An aspartate on a helix, its acidic side chain lying just ahead of a proline-containing loop, marked the binding site on the target, a fluoroacetyl-CoA-specific thioesterase-like domain-containing protein from Carboxylicivirga. All structures and binding outcomes described here were predicted computationally, not measured.

Target sequence: MTTDCDKKHKGAPPSNYHLSVGSQNERKITVKKEDLATYLKTGQVPFISTAAMIVYMEQCCVALIDPNLPVGYDTVSTEMNVRHLTTAQVGEEIICKAHLKFMEGKKLFFDVAMINGKGESIGLGAHERYIVCHKTFVDEHTV

Starting nanobody sequence: QVQLQESGGGLVQAGGSLRLSCAASGNIPSTERYGWYRQAPGKEREFVAAINYFGSTNYADSVKGRFTISRDNAKNTVYLQMNSLKPEDTAVYYCASLRYGYWGQGTQVTVSS

A model of the two together, with the target as the first chain:
């Protein structure tokens, strides 16, 4: 298996990895039973868990950037910091948003949000991802 | 063994349409990122389109508005709908597994005036 990342691993990587600072993504999500704190056993209330919100926020960031990455490149999560502000119940439609705010070398910094149908913030946060060569990263961390 | 098999290439008149398919088989995660590249004679292989598991896409400027990449996760198949074809779209089109770096054998697309 040959990738551009493998060929360029011994040389300089792309400086911008074909990404555009300022790009944004939105995903409409219907809250599922499997997203609830009661289901995930993260609480006793039948509303979206903070864990599920974090999953959707991370997915929104990945969806924004990874089709633009060069062959063989991938990203891994290095930080997620969120404030959970209000509830969302099963069947409720919500919007998850991601905004690529800044790049520094291999580091990608995002603002993330989850918004309800009234325009209220269900959650707000910041997310950091790190660009890796997929094969090299996996090989180095597999025993 | 991972295998990417393109199909649907052929000869088409300028202004026409063609739909390419890429069937992925073997030990490759369903969450893989796929794309299409093309190579015209005497030129370097160039990016055409990419799609991830969530359906997010990216296109080369030269094909935006004319080409649409899509995927059927249940069939593990990626498609490229090519509309308003031009002679400069003539190339061998390759399907690629963009995270793992597997390439198909390619399918010829020829657009005549």
């Amino acid at each position: 298996m040959t990738t551009d990342c493998d060929k360029k691993h011994k040389g300089a990587p792309p400086s911008n990895y074909h990404l555009s600072v300022g790009s944004q993504n939105e995903r409409k999500i219907t809250v599922k039973k499997e997203d609830l704190a009661t289901y995930l056993k993260t609480g006793q209330v039948p509303f979206i868990s903070t864990a599920a919100m974090i999953v959707y926020m991370e997915q929104c960031c990945v969806a924004l950037i990874d089709p633009n990455l060069p062959v063989g490149y991938d990203t891994v999560s290095t930080e997620m910091n969120v404030r959970h502000l209000t509830t969302a119940q099963v069947g409720e439609e919500i919007i998850c948003k991601a905004h690529l705010k800044f790049m520094e070398g291999k580091k990608l910094f995002f603002d993330v949000a989850m918004i309800n149908g009234k325009g209220e913030s269900i959650g707000l946060g910041a997310h950091e991802r790190y660009i890796v060569c997929h094969k090299t990263f996996v090989d180095e961390h597999t025993v | 063994q991972v295998q990417l098999q393109e199909s649907g290439g052929g000869l088409v008149q300028a202004g026409g349409s063609l739909r390419l398919s890429c069937a992925a088989s073997g030990n490759i995660p369903s969450t893989e990122r796929y794309g299409w590249y093309r190579q015209a004679p005497g030129k370097e292989r160039e990016f055409v389109a990419a799609i991830n598991y969530f359906g997010s896409t990216n296109y080369a400027d030269s094909v935006k508005g004319r080409f649409t990449i899509s995927r059927d996760n249940a069939k593990n198949t990626v498609y490229l709908q090519m509309n308003s074809l031009k002679p400069e779209d003539t190339a061998v089109y390759y399907c690629a597994s963009l995270r793992y770096g597997y390439w198909g054998q390619g399918t010829q697309v020829t657009v005549s005036s």

Numbering ran sequentially along each chain, without an antibody scheme. Initially, the binder's CDR1 met that aspartate, Asp66, while CDR2 lay along the target's Gln59 to Asn68, and CDR3 reached Gly72, Asp74 and His134. Each mutant was compared with the parent, the best design up to that point.

## Mutant 1: position 54

Changing phenylalanine 54 to serine in CDR2 was predicted to weaken binding. The ring had rested on the target's Gln59 and Ala63, a surface that small, polar serine probably could not cover. The mutant could not be placed reliably.

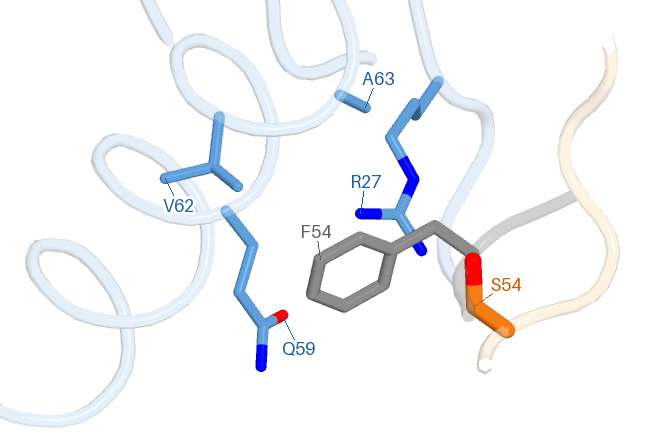
Phenylalanine 54 to serine near the target's Gln59 and Ala63, with the old side chain gray, the new one orange and target residues blue. Throughout, dashed lines are the polar contacts of just the one model drawn; only those that persist from model to model count as bonds in the text.

## Mutant 2: positions 33 and 102

Arginine 33 to asparagine in CDR1, together with tyrosine 102 to threonine in CDR3, ranked lower. The arginine had hydrogen-bonded to the target backbone at Asp66 and Tyr73, and the tyrosine had touched the target's Met1. No dependable binding mode emerged, and either shortened side chain could have been responsible.

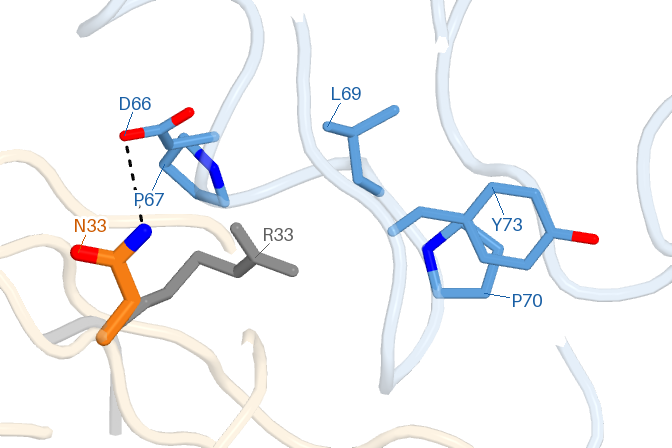
Arginine 33 to asparagine beside the target's Asp66 and Tyr73.

## Mutant 3: position 52

Asparagine 52 to serine in CDR2 was predicted to boost binding greatly, and this mutant became the parent. Asparagine had pressed against the target's Asp66, whereas serine only grazed Asp66 and Pro67. The binder's Arg33 also gained contact with Leu69. The smaller side chain may have relieved crowding against the helix.

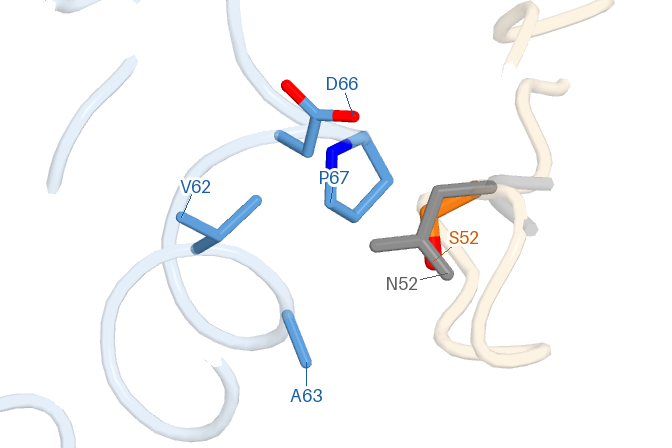
Asparagine 52 to serine beside the target's Asp66 and Pro67.

## Mutant 4: positions 52 and 56

With serine 52 to phenylalanine and serine 56 to tryptophan, both in CDR2, predicted binding was much weaker. The binder's Ser56 had hydrogen-bonded to the backbone of the target's Ala63, and Ser52 had sat near Asp66 and Pro67. The complex became uncertain, plausibly because there was too little room for one or both rings.

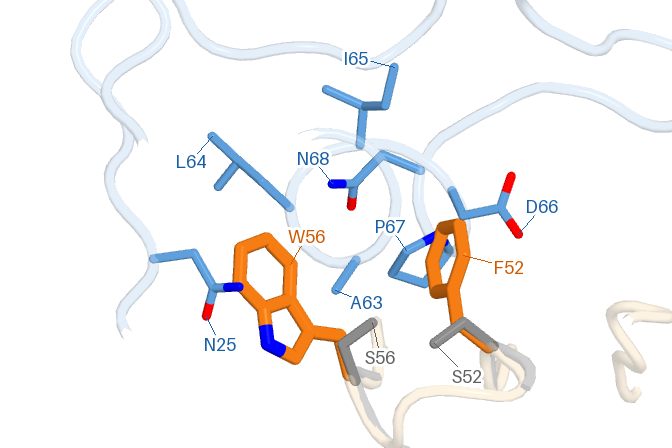
Serine 52 to phenylalanine and serine 56 to tryptophan, laid onto the parent's pose near the target's Ala63, Asp66 and Pro67.

## Mutant 5: position 33

Arginine 33 to phenylalanine was computed to be strongly unfavorable. The arginine had formed a salt bridge with the target's Asp66 and hydrogen bonds to the backbone of Asp66, Pro70 and Tyr73. The mutant had no convincing placement, suggesting that a rigid, nonpolar ring suited this polar spot poorly.

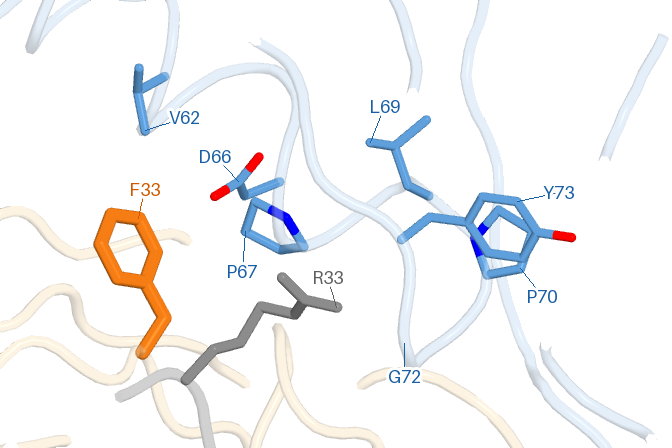
Arginine 33 to phenylalanine among the target's Asp66, Pro70 and Tyr73.

## Mutant 6: position 102

Tyrosine 102 to glycine ranked far lower. Contact with the target's Met1 nearly vanished, and the binder's Gly101 lost its backbone hydrogen bond to Thr2. Beyond these peripheral losses, two consecutive glycines may have left CDR3 too flexible.

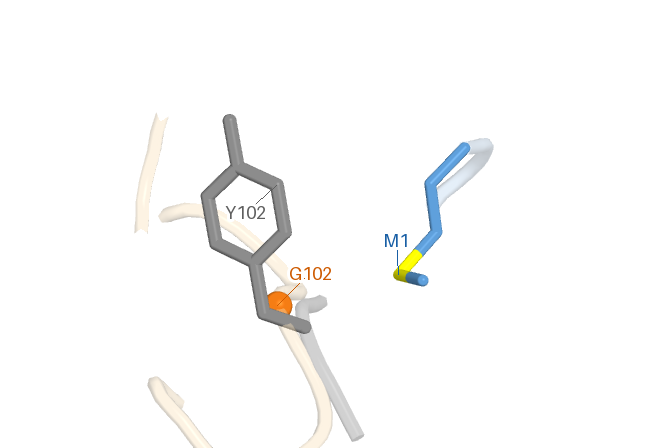
Tyrosine 102 to glycine beside the target's Met1.

## Mutant 7: positions 54 and 101

Phenylalanine 54 to leucine, paired with glycine 101 to threonine in CDR3, was predicted to strengthen binding, and both edits were carried forward. Leucine kept the ring's contacts with the target's Gln59, Val62 and Ala63, and added packing and a backbone hydrogen bond with Arg27. Position 101 traded its bond to Thr2 for contact with Lys8 and Val71.

Elsewhere, the binder's Tyr53 reached Val62, while Arg33 left Leu69 and Tyr102 left Met1. Both new side chains offered nonpolar surface to target valines, but this mutant could not separate their contributions.

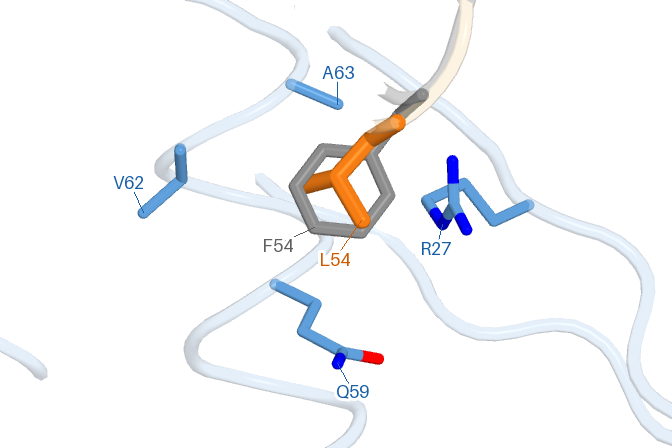
Phenylalanine 54 to leucine against the target's Arg27, Gln59, Val62 and Ala63.

## Mutant 8: positions 33 and 101

Combining arginine 33 to lysine with threonine 101 to alanine was predicted to diminish binding sharply. Lysine preserved the salt bridge to the target's Asp66 and the backbone bonds to Asp66 and Tyr73, but lost the one to Pro70. Alanine touched the target's Thr3 instead of Lys8 and Val71, although the binder's Tyr37 picked up Val71. Either loss might have mattered, and keeping the positive charge was not enough.

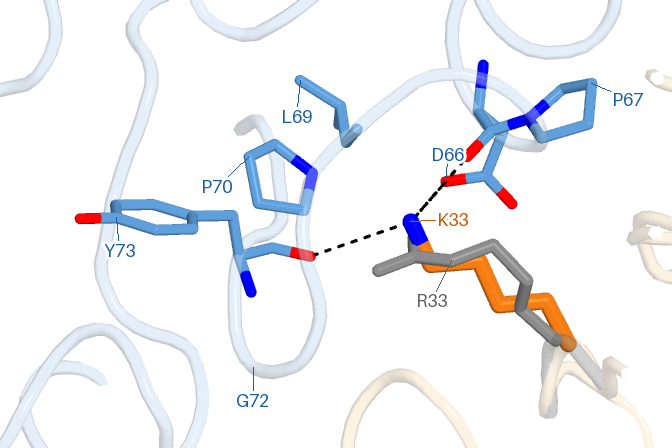
Arginine 33 to lysine near the target's Asp66, Pro70 and Tyr73.

## Mutant 9: positions 33 and 98

Predicted binding was far weaker after arginine 33 to tyrosine and leucine 98 to tryptophan in CDR3. In the parent, Arg33 had engaged the target's Asp66, and Leu98 had paired backbone to backbone with Gly72. The mutant's position was unresolved. An aromatic at 33 had already fared poorly alone, so the tryptophan's effect remained unknown.

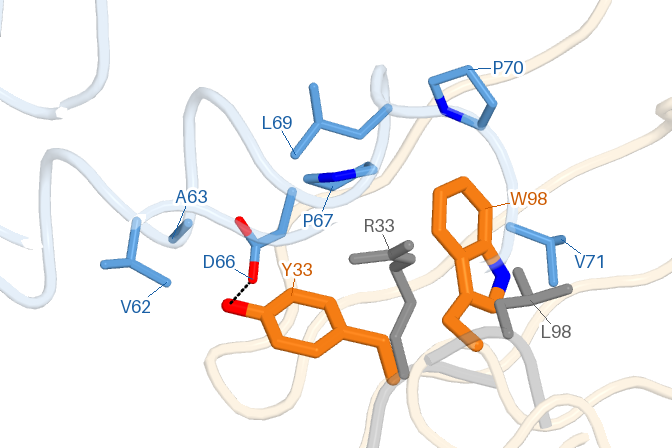
Arginine 33 to tyrosine and leucine 98 to tryptophan near the target's Asp66, Pro70 and Val71.

## Mutant 10: positions 53 and 54

The CDR2 pair of tyrosine 53 to serine and leucine 54 to aspartate ranked much lower and gave no trustworthy complex. Both original side chains had covered the target's Val62, with leucine also meeting Arg27, Gln59 and Ala63. Shorter, polar replacements probably left this patch poorly packed, despite the positive Arg27 near the new aspartate.

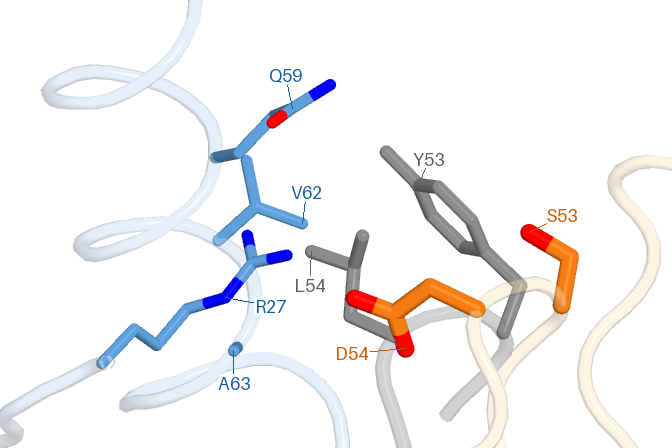
Tyrosine 53 to serine and leucine 54 to aspartate near the target's Arg27, Val62 and Ala63.

## Mutant 11: positions 33 and 53

Arginine 33 to aspartate with tyrosine 53 to histidine was computed to be favorable, yielding a new parent. Aspartate gave up the arginine's salt bridge and backbone bonds, and lay against the like-charged Asp66 of the target. Histidine only brushed Val62 and Asp66. These contacts alone did not explain the gain.

However, the binder's Arg99 acquired a hydrogen bond to the Asp66 backbone and contact with Leu69, while losing its salt bridge to Asp74. The binder's Tyr37 also gained Val71, and Ser52 eased away from Asp66. One interpretation was that Arg99 took over the space vacated by Arg33, though neither edit was tested alone.

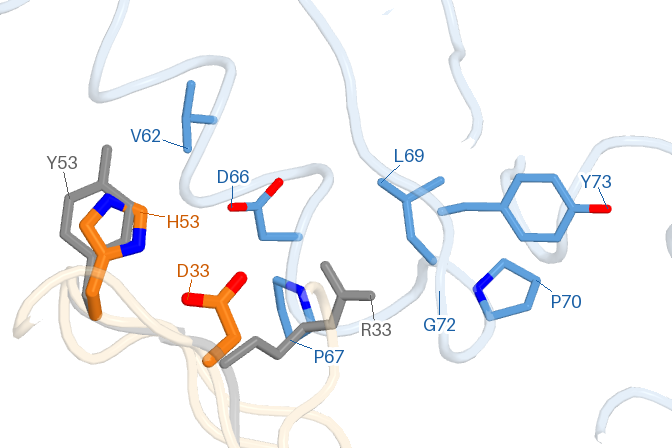
Arginine 33 to aspartate and tyrosine 53 to histidine around the target's Val62 and Asp66.

## Mutant 12: position 54

Returning leucine 54 to phenylalanine was predicted to weaken binding. The ring contacted the target's Arg27, Gln59, Val62 and Ala63, but the backbone hydrogen bond to Arg27 disappeared. This single edit supported a preference for leucine, perhaps because its smaller size permitted that bond.

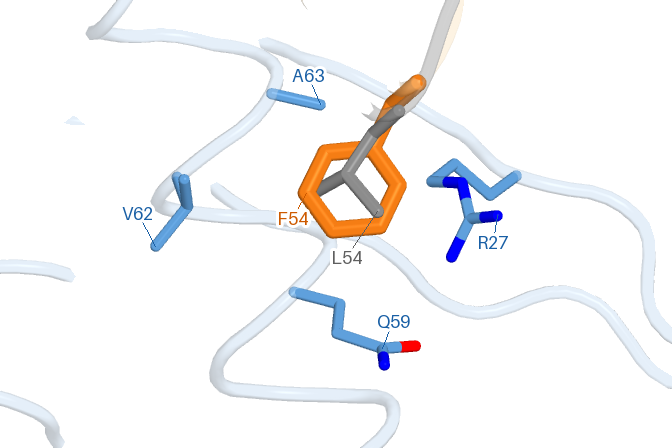
Leucine 54 to phenylalanine against the target's Arg27, Gln59, Val62 and Ala63.

## Mutant 13: position 52

Serine 52 to aspartate ranked far below the parent, with no well-defined binding mode. Serine had made only glancing contact with the target's Asp66 and Pro67. Aspartate probably restored asparagine-like crowding and added negative charge near both Asp66 and the binder's own Asp33.

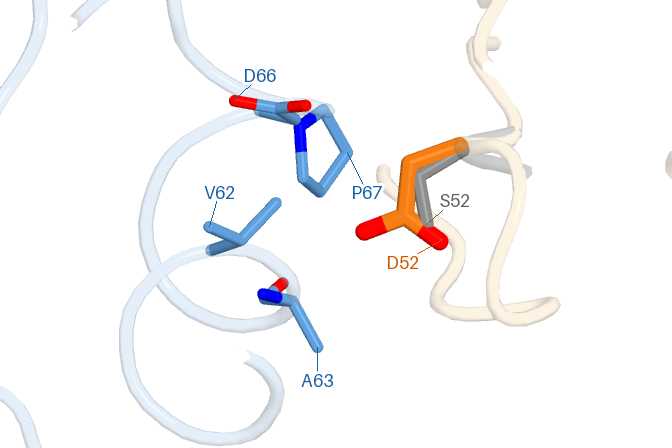
Serine 52 to aspartate, laid onto the parent's pose beside the target's Asp66 and Pro67.

## Mutant 14: position 53

For histidine 53 to isoleucine, predicted binding was weaker. Histidine's light touch on the target's Val62 and Asp66 gave way to no consistent contact, and the binder's Arg99 lost its salt bridge to Asp66. Histidine may therefore have helped indirectly, by supporting the polar arrangement around Asp66.

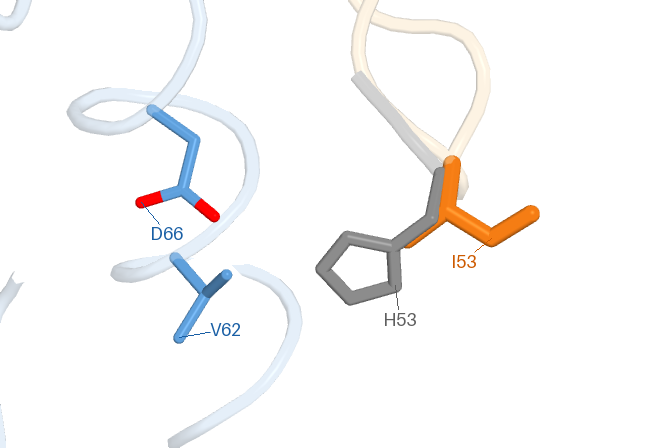
Histidine 53 to isoleucine near the target's Val62 and Asp66.

## Mutant 15: position 57

Threonine 57 to leucine in CDR2 was computed to be unfavorable. Both side chains merely skimmed the target's Pro67, so the contacts offered no explanation.

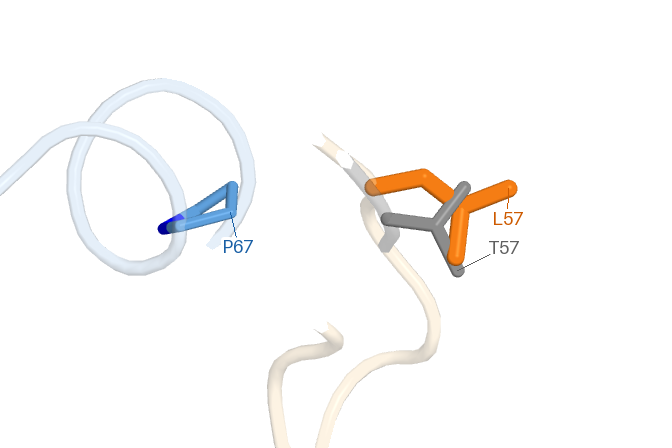
Threonine 57 to leucine near the target's Pro67.

## Mutant 16: position 54

Leucine 54 to tyrosine was predicted to diminish binding severely, leaving no credible pose. Leucine had fitted against the target's Gln59, Val62 and Ala63, with a backbone bond to Arg27. Tyrosine probably compounded phenylalanine's bulk with a hydroxyl that the site could not accommodate.

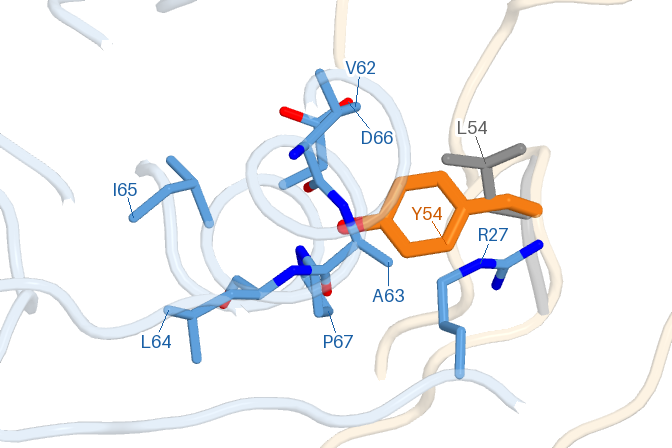
Leucine 54 to tyrosine, laid onto the parent's pose near the target's Arg27, Val62 and Ala63.

## Final design and target preferences

Mutant 11 was the best design overall, ranking far above the start with a confidently predicted interface. Its accumulated edits gave Asp33, Ser52, His53, Leu54 and Thr101.

Final sequence: QVQLQESGGGLVQAGGSLRLSCAASGNIPSTEDYGWYRQAPGKEREFVAAISHLGSTNYADSVKGRFTISRDNAKNTVYLQMNSLKPEDTAVYYCASLRYTYWGQGTQVTVSS

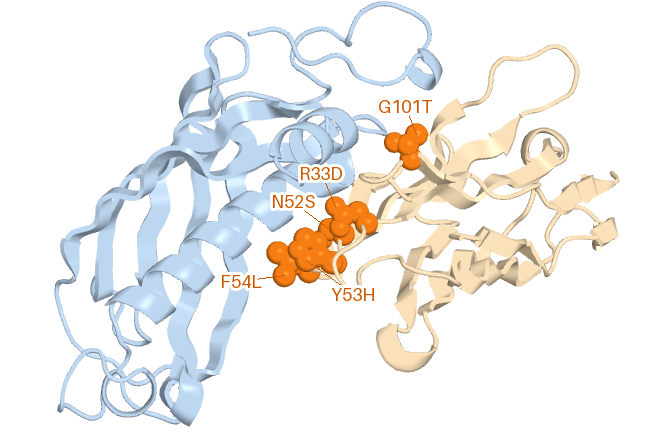
The final complex, with the target pale blue, the binder pale orange and side chains differing from the start as orange spheres.

The predictions favored an arginine engaging the target's Asp66 and nearby backbone, a role finally held by the binder's Arg99 alongside the Asp33 and His53 pair. They also favored a small, neutral residue at binder position 52 and a medium-sized aliphatic one at 54, over the target's Val62 and Ala63.

The binder's polar Ser56 and Asn58 supplied hydrogen bonds to Ala63 and Asn68, and the Leu98 backbone bonded to Gly72. Its Tyr37, Thr101 and Trp103 offered nonpolar surface to Val71, Ala50 met Pro67, and Tyr100 covered His134. Most of these positions were never varied alone.

The predictions argued against aromatics at binder position 33, larger or acidic side chains at 52, isoleucine at 53, small polar or aromatic residues at 54, leucine at 57 and glycine at 102.